The starting design is an antibody Fv, a paired heavy and light variable domain, set against a STAS domain-containing protein from Oceanospirillales. Every structure and outcome here is a computed prediction, and none comes from an assay.

Target: MNTVEVTAPGKIALKGAVDVDTAAELEVAGMALIDSQVSPLWEVDLSAVTRADSAALALLLSWMRDAGNKQIGLTFTGFPDELMALAGVCGVDSLLPMA

Starting design: VH: QVQLVQSGAEVKKPGSSVKVSCKASGYTFTDYYMHWVRQAPGQGLEWIGYINPKNGKTEYNQKFKDKATITADESTNTAYMELSSLRSEDTAVYYCARWGLDGDYWGQGTLVTVSS VL: DIQMTQSPSTLSASVGDRVTITCSASSSISLLHWYQQKPGKAPKLLIYTITNLASGVPARFSGSGSGTEFTLTISSLQPDDFATYYCHQTHTTQRTFGQGTKVEVK

Co-folded model of the target and the binder:
């Protein structure tokens, strides 16, 4: 099971499996939630992500691009160790603002 | 090439209204907010508000909340700003602007002059 | 609302000078941007989110700061850099500009 949801004003959580099978729908849903509110800053909590592959990184980078084009700041918290390692291997860890 | 083309200058009497248009081209209109910014003669910049063209959601500077109404028409890639109950202090150049990581793009500005 | 105060209001400088413009916020912010404007022209984004150069902006421009104090630095002023500079915060929904700093020829 996987979801993206608003947990507090300016905070969203990504939960469950984020992979090639789920990322496209989660990307769209998460950006729609961010767009539905007027908060200029969002914390993206990843602590409940149970499985992630390179599609998860593509999702996060897509959110960074879309939010950046709207002057919305994102920060990421709760990075799972495997996703952090993957970001490092892919050379994109410096592109993701982390708390 | 991104381009924002605004409607022409307007001369208005106090108490009337004006609607300024901003036609966008060269990018996907619904992917970016459209902002409106004003600059009174010899003065600094003031942010008026924005619209998300994808869903019509707006946000306004509180100073302008009862003055400005921002709309967008996806079918013509055009944003609009209507100013109501015009007063002489509303005399300014009004810009539309689209900000993005690829750079920012501004209209040429529309001078609105309010005089009796 | 967050008040943005720029210093100085006017700065006289020569080509080749190091120019520093400051922007002070009435409370802590993390989304601050710098714009350049020349007379009769629309503003142009220079720096977004404190430190990032916008596309096509020369490397002599840099931004720094945190909390309530932010700076725009021009390492070696060029003729094209005589203009008015504005800071702009988007940290809150009530976005605000500083009052501007005019950089003019000495």
């Amino acid at each position: 099971m996987n979801t993206v949801e608003v947990t507090a004003p300016g905070k969203i959580a990504l939960k469950g499996a984020v992979d090639v099978d789920t990322a496209a729908e989660l990307e769209v849903a998460g950006m729609a939630l961010i767009d539905s509110q007027v908060s200029p800053l969002w914390e993206v909590d990843l602590s409940a992500v149970t499985r992630a592959d390179s599609a998860a990184l593509a999702l996060l980078l897509s959110w960074m691009r879309d939010a950046g084009n709207k002057q919305i700041g994102l920060t990421f918290t709760g990075f799972p160790d495997e996703l952090m390692a993957l970001a490092g291997v892919c050379g994109v860890d410096s592109l993701l603002p982390m708390a | 090439q991104v381009q924002l083309v605004q409607s022409g200058a307007e001369v208005k009497k106090p108490g009337s209204s004006v609607k300024v248009s901003c036609k966008a081209s060269g990018y996907t209109f619904t992917d970016y907010y459209m902002h409106w910014v004003r600059q009174a003669p010899g003065q600094g910049l003031e942010w008026i508000g924005y619209i998300n063209p994808k869903n019509g959601k707006t946000e306004y500077n509180q100073k302008f909340k009862d003055k400005a109404t921002i709309t967008a028409d996806e079918s013509t890639n055009t944003a609009y700003m209507e100013l109501s109950s015009l007063r002489s202090e509303d005399t300014a150049v009004y810009y539309c602007a689209r900000w993005g990581l690829d750079g920012d793009y501004w209209g040429q500005g529309t001078l609105v002059t309010v005089s009796s | 609302d967050i008040q943005m105060t720029q210093s100085p209001s006017t700065l006289s400088a020569s080509v080749g000078d190091r120019v520093t413009i400051t922007c002070s916020a009435s409370s802590s912010i993390s989304l601050l941007h710098w714009y350049q404007q020349k007379p009769g022209k629309a503003p142009k984004l220079l720096i977004y989110t404190i430190t990032n150069l916008a596309s096509g902006v020369p490397a002599r421009f840099s931004g720094s700061g945190s909390g309530t104090e932010f700076t725009l630095t021009i390492s070696s002023l060029q003729p094209d850099d005589f203009a008015t500079y504005y800071c702009h915060q988007t940290h809150t929904t009530q976005r605000t500009f500083g009052q501007g700093t005019k950089v003019e020829v000495k």

Residues are numbered sequentially along each chain, not by an antibody convention. Heavy Y32 and Y33, in CDR-H1, rest against target N69 and K70 at the end of a helix. In CDR-H2, heavy K54 lies near the like-charged target K70, heavy K57 hydrogen-bonds to the backbone of target S36, and both heavy K57 and E59 lean on target V38. In CDR-H3, heavy W99 covers target G68, N69 and Q71, while heavy L101 meets target R65 and G68 and makes a backbone hydrogen bond to N69.

Light L31 lies over target P40, L41 and G73, light H91 against target L41, and light T93 against target V38. Light R95 hydrogen-bonds to target Q71. Each trial mutates the template, meaning the best design so far, and is compared with it.

Trial 1. What is the verdict on heavy Y33F/G100D with light L31F?

Result: Predicted to be detrimental, so the template stays. Heavy Y33, beside target K70, loses its hydroxyl. Heavy G100, which only grazes target N69, gains a charged side chain, and light L31, over target P40, L41 and G73, becomes a bulkier ring. The variant has no reliable docking position, and the loss cannot be assigned to any one mutation.

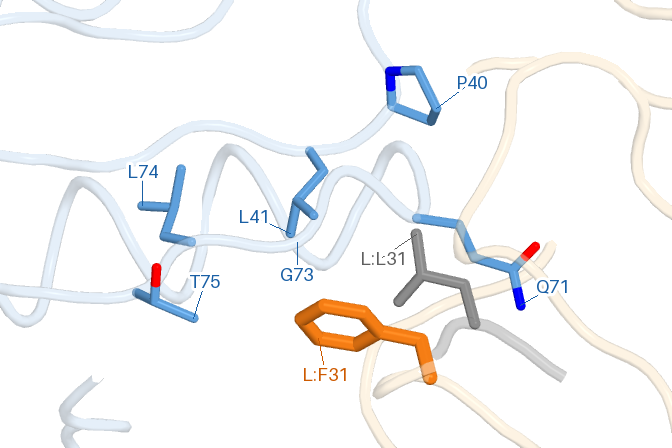
Light L31F near target P40, L41 and G73, with the old side chain gray, the new one orange and target residues blue. In every panel, a dashed line is a polar contact in that particular model; a bond that most other predictions lack is treated as absent in the text.

Trial 2. With heavy W99M/L101F/G103T, would you expect a stronger or a weaker binder?

Result: Stronger, as predicted, and this becomes the template. Heavy M99 only brushes target N69, K70 and Q71, giving up the tryptophan's closer contact. Heavy F101 trades the leucine's contacts with target R65 and N69 for a stretch comprising G68, Q71, I72 and G73, with a hydrogen bond between its backbone and that of G68. Heavy position 103 has no lasting contact before or after. A flat ring may suit a surface left open by glycines, but the three mutations share the credit.

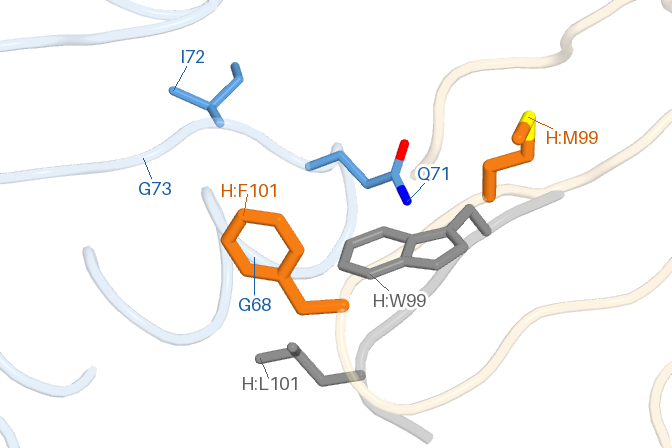
Heavy L101F and W99M near target G68, Q71, I72 and G73, with the old binder laid onto the new pose.

Trial 3. Does heavy N52D make the binder bind the target better?

Result: Yes, predicted binding goes up, and D52 joins the template. The asparagine in this CDR-H2 position only skims target D35. The aspartate forms a salt bridge with target K70, though it also sits near the negative D35. Light L31 gains contact with target P40, while heavy K54 and N55 lose a salt bridge and a hydrogen bond to target D35. With so much traded, the source of the gain is uncertain.

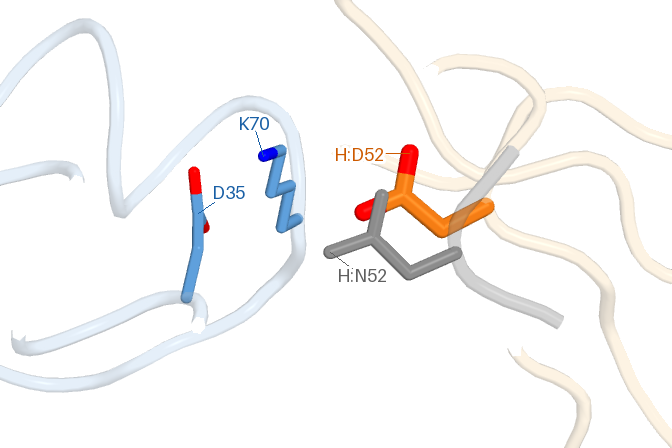
Heavy N52D with target D35 and K70.

Trial 4. Could heavy Y32V cost the binder some of its grip?

Result: Yes, the predicted grip loosens, and Y32 is kept. Valine still rests on target N69, and heavy K54 even regains its salt bridge with target D35, so the contacts do not explain the loss. The broad tyrosine ring may cover N69 or support CDR-H1 better than a short, branched side chain.

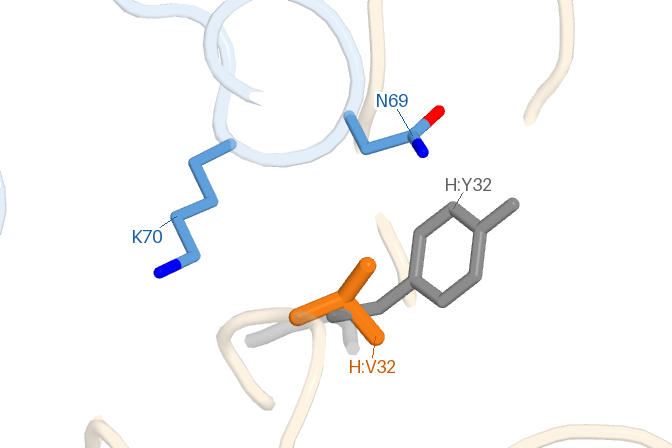
Heavy Y32V with target N69 and K70.

Trial 5. Might heavy G100A make this a weaker binder?

Result: Not weaker; it is predicted to be stronger, and A100 enters the template. Glycine only grazes target G68, N69 and Q71, whereas alanine settles against N69. Heavy K57 also gains hydrogen bonds to the backbone of target D35 and Q37, plus contact with V38. The added methyl probably fills a small gap, and it may steady CDR-H3 too.

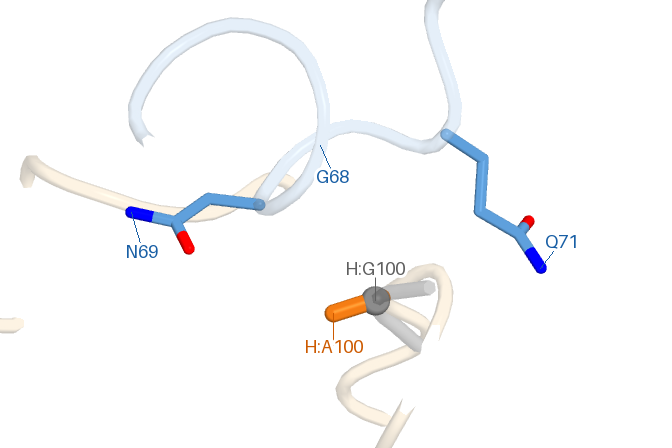
Heavy G100A with target G68, N69 and Q71.

Trial 6. What is the verdict on heavy Y33K?

Result: Highly detrimental in the prediction, so Y33 stays. The tyrosine lies against target K70, and with lysine in its place no dependable binding arrangement emerges. An aromatic ring is a good partner for a lysine's long chain and positive tip. The mutation removes that surface and probably brings two positive charges together.

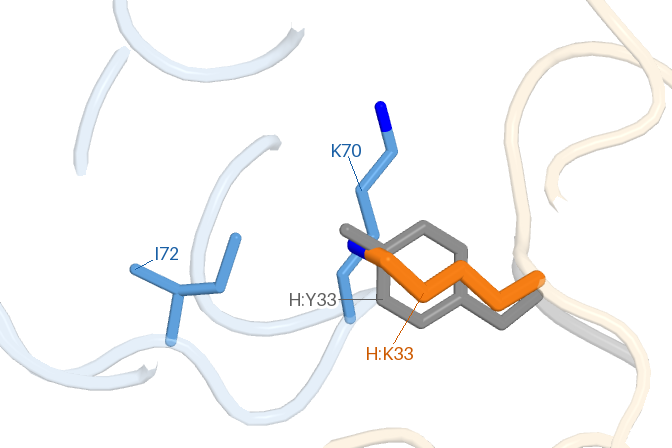
Heavy Y33K near target K70 and I72, with the variant laid onto the template's pose.

Trial 7. Would light R95T give a stronger or a weaker binder?

Result: Far weaker, by prediction, and the template is unchanged. The arginine reaches from CDR-L3 to hydrogen-bond with target Q71, while threonine makes no lasting contact with the target. Heavy K57 also lets go of target Q37 and V38. Threonine can form hydrogen bonds, but it is probably too short to make this one.

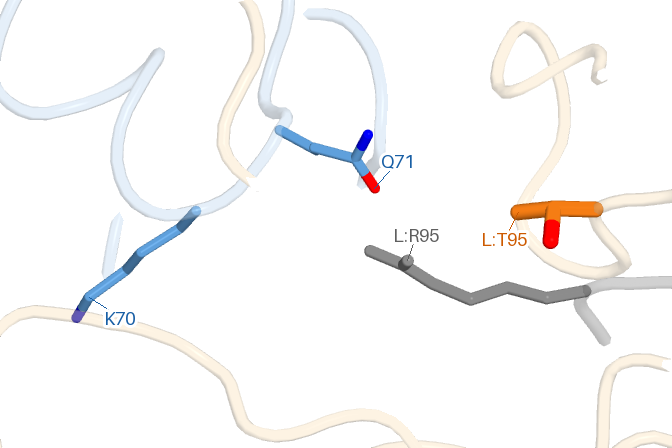
Light R95T with target K70 and Q71.

Trial 8. Does light T90S improve binding?

Result: No, predicted binding stays about the same, and T90 remains. This CDR-L3 threonine lightly touches target P40 and Q71, and serine sits more closely against Q71. Meanwhile heavy K57 exchanges its contacts with target D35, Q37 and V38 for a hydrogen bond to the S36 backbone. Either small hydroxyl side chain seems acceptable, and K57 appears to have more than one workable position.

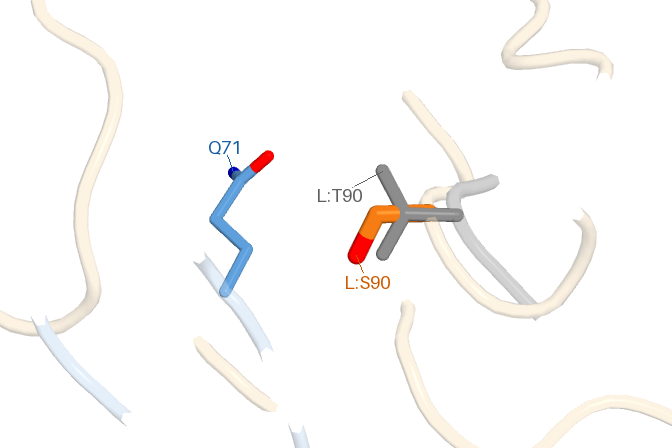
Light T90S with target Q71.

Trial 9. Could heavy Y32L with light T90W/H91W cost the binder some grip?

Result: Yes, the predicted grip loosens greatly, and the template stands. The mutations remove the heavy-chain ring on target N69 and put two large rings into CDR-L3, where light T90 skims target P40 and Q71 and light H91 meets target L41. The variant cannot be placed with confidence. Crowding is plausible, but trial 4 suggests that losing heavy Y32 could also contribute.

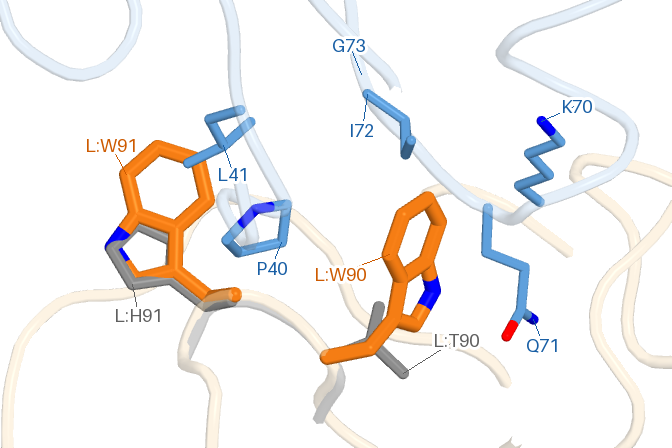
Light T90W/H91W near target P40, L41 and Q71, with the variant laid onto the template's pose.

Trial 10. Might heavy Y33K/Y50F/F101W make this a weaker binder?

Result: Yes, a much weaker one is predicted, and none of the three is kept. They replace the ring against target K70, strip a hydroxyl from a residue that brushes target V38, and enlarge the ring over target G68 and Q71 to G73. No trustworthy pose results. Heavy Y33K causes a large loss by itself, so this says little about the other two.

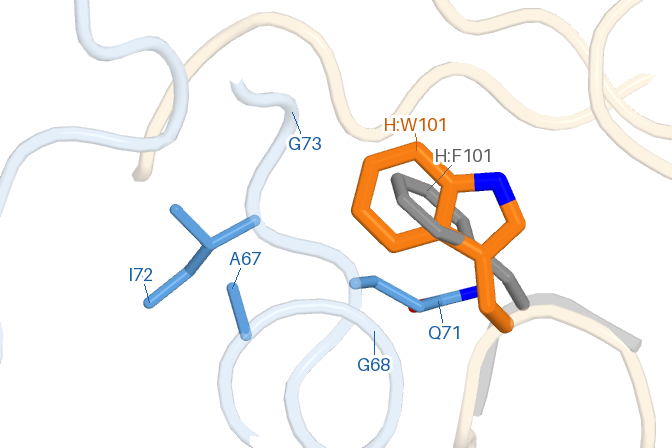
Heavy F101W near target G68, Q71, I72 and G73, with the variant laid onto the template's pose.

Trial 11. What is the verdict on light R95W?

Result: Predicted to be very detrimental, so R95 stays. Tryptophan loses the hydrogen bond to target Q71 and only grazes target N69. The binder shifts: heavy T30 makes a backbone hydrogen bond to target R65, and heavy D31 and Y33 do so to N69, but heavy Y32 leaves N69. Since both threonine and tryptophan fare badly, the position seems to need arginine's long, flexible, polar reach.

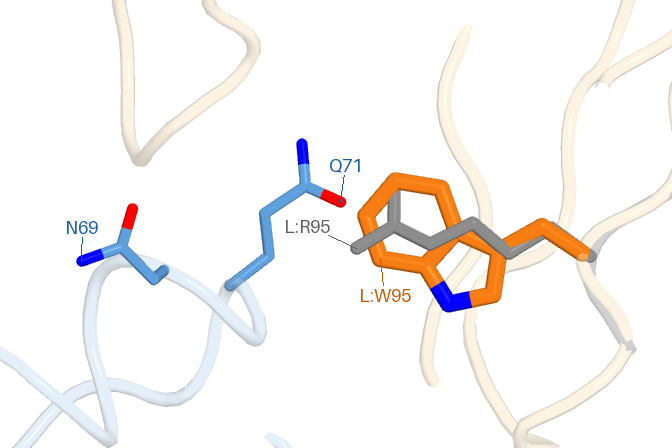
Light R95W near target N69 and Q71, with the old binder laid onto the new pose.

Trial 12. Would you call the heavy A100L variant a stronger or a weaker binder?

Result: Much weaker in the prediction, and A100 is retained. Leucine keeps alanine's contact with target N69, reaches G68 and makes a backbone hydrogen bond to Q71. However, the binder moves. Heavy D31 picks up a salt bridge with target R65, while heavy Y32 and Y33 come off target N69 and K70. The space apparently fits a methyl, and a leucine can enter only by displacing more useful contacts.

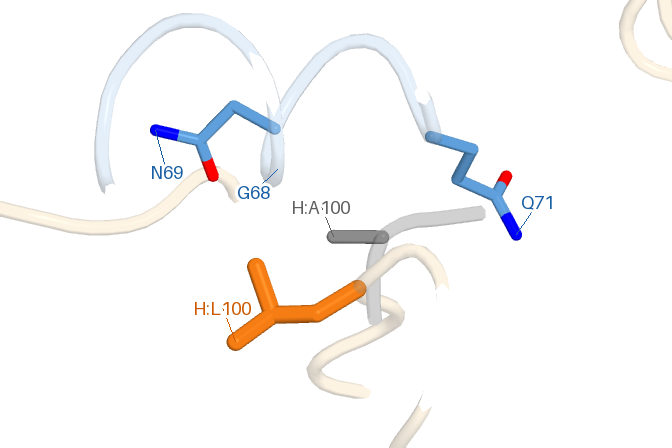
Heavy A100L with target G68, N69 and Q71.

Trial 13. Does heavy M99Q make the binder bind better?

Result: No, predicted binding is far worse, and M99 stays. Methionine lightly touches target N69, K70 and Q71, and glutamine still brushes N69 and Q71. Heavy K57 loses its hydrogen bond to the target Q37 backbone. These small differences hardly explain so large a drop. Perhaps a nonpolar side chain here supports the binder's own loops in a way that an amide cannot.

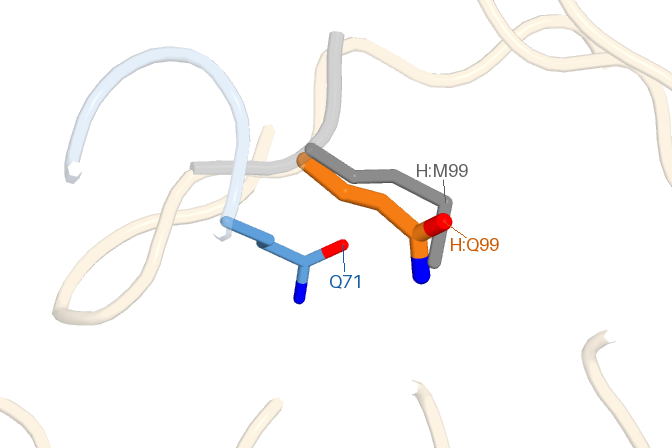
Heavy M99Q with target Q71.

Trial 14. Could heavy D52A cost the binder some of its grip?

Result: No, the predicted grip is about as before, and the template keeps D52. Alanine makes no steady contact, shedding both the salt bridge to target K70 and the like-charge approach to target D35. Heavy K54 no longer sits close to target K70, and light L31 loses target P40. Attraction and repulsion may roughly cancel for aspartate, so the gain in trial 3 could owe as much to removing asparagine as to adding a charge.

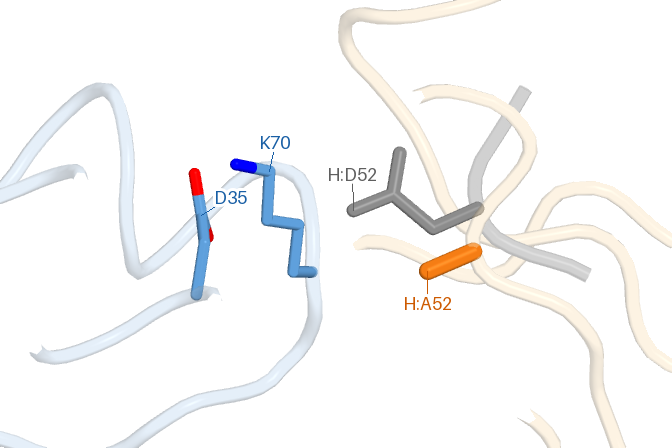
Heavy D52A with target D35 and K70.

Trial 15. Might light T92S make this a weaker binder?

Result: Not weaker, just about equivalent in the prediction, so T92 stays. Threonine and serine both make only glancing contact with target P40. The methyl that distinguishes them seems to do little at this edge of the interface.

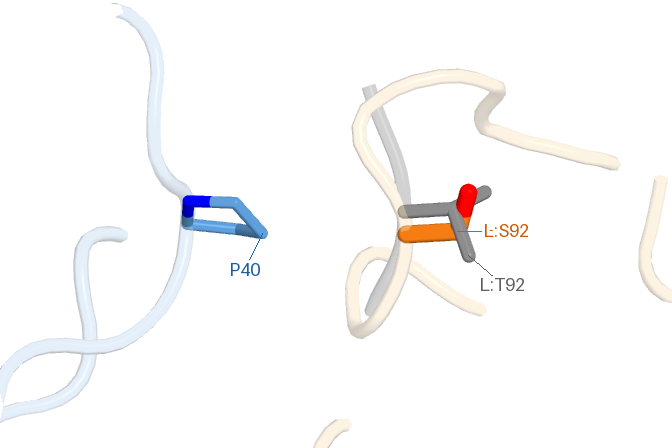
Light T92S with target P40.

The best design overall is the template from trial 5, carrying heavy N52D/W99M/G100A/L101F/G103T and the original light chain. It is predicted to bind far better than the starting design, and its interface is modelled with confidence.

Final design: VH: QVQLVQSGAEVKKPGSSVKVSCKASGYTFTDYYMHWVRQAPGQGLEWIGYIDPKNGKTEYNQKFKDKATITADESTNTAYMELSSLRSEDTAVYYCARMAFDTDYWGQGTLVTVSS VL: DIQMTQSPSTLSASVGDRVTITCSASSSISLLHWYQQKPGKAPKLLIYTITNLASGVPARFSGSGSGTEFTLTISSLQPDDFATYYCHQTHTTQRTFGQGTKVEVK

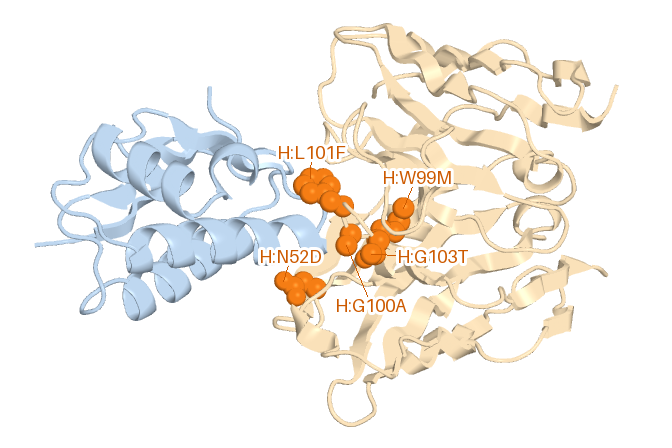
The whole final complex, with the target pale blue, the binder pale orange and side chains that differ from the start as orange spheres.

Against this target, the predictions favor a close fit around its G68 to G73 stretch. That means tyrosines at heavy 32 and 33 against target N69 and K70, a small alanine at heavy 100 against N69, and a long arginine at light 95 to hydrogen-bond with target Q71. Methionine is much preferred to glutamine at heavy 99. Phenylalanine at heavy 101 covers target G68 and Q71 to G73, though its benefit is seen only alongside other mutations.

Heavy K54, K57 and E59 and light L31, H91 and T93 hold the neighboring target surface from D35 to L41, but none is tested alone. There is latitude at heavy 52, which takes aspartate or alanine, and at light 90 and 92, which take threonine or serine. The predictions argue against a positive charge at heavy 33, a small branched residue at heavy 32, leucine's bulk at heavy 100, and a short or aromatic replacement for light R95. New contacts are a poor trade when they come with a shift that pulls the CDR-H1 tyrosines off the target.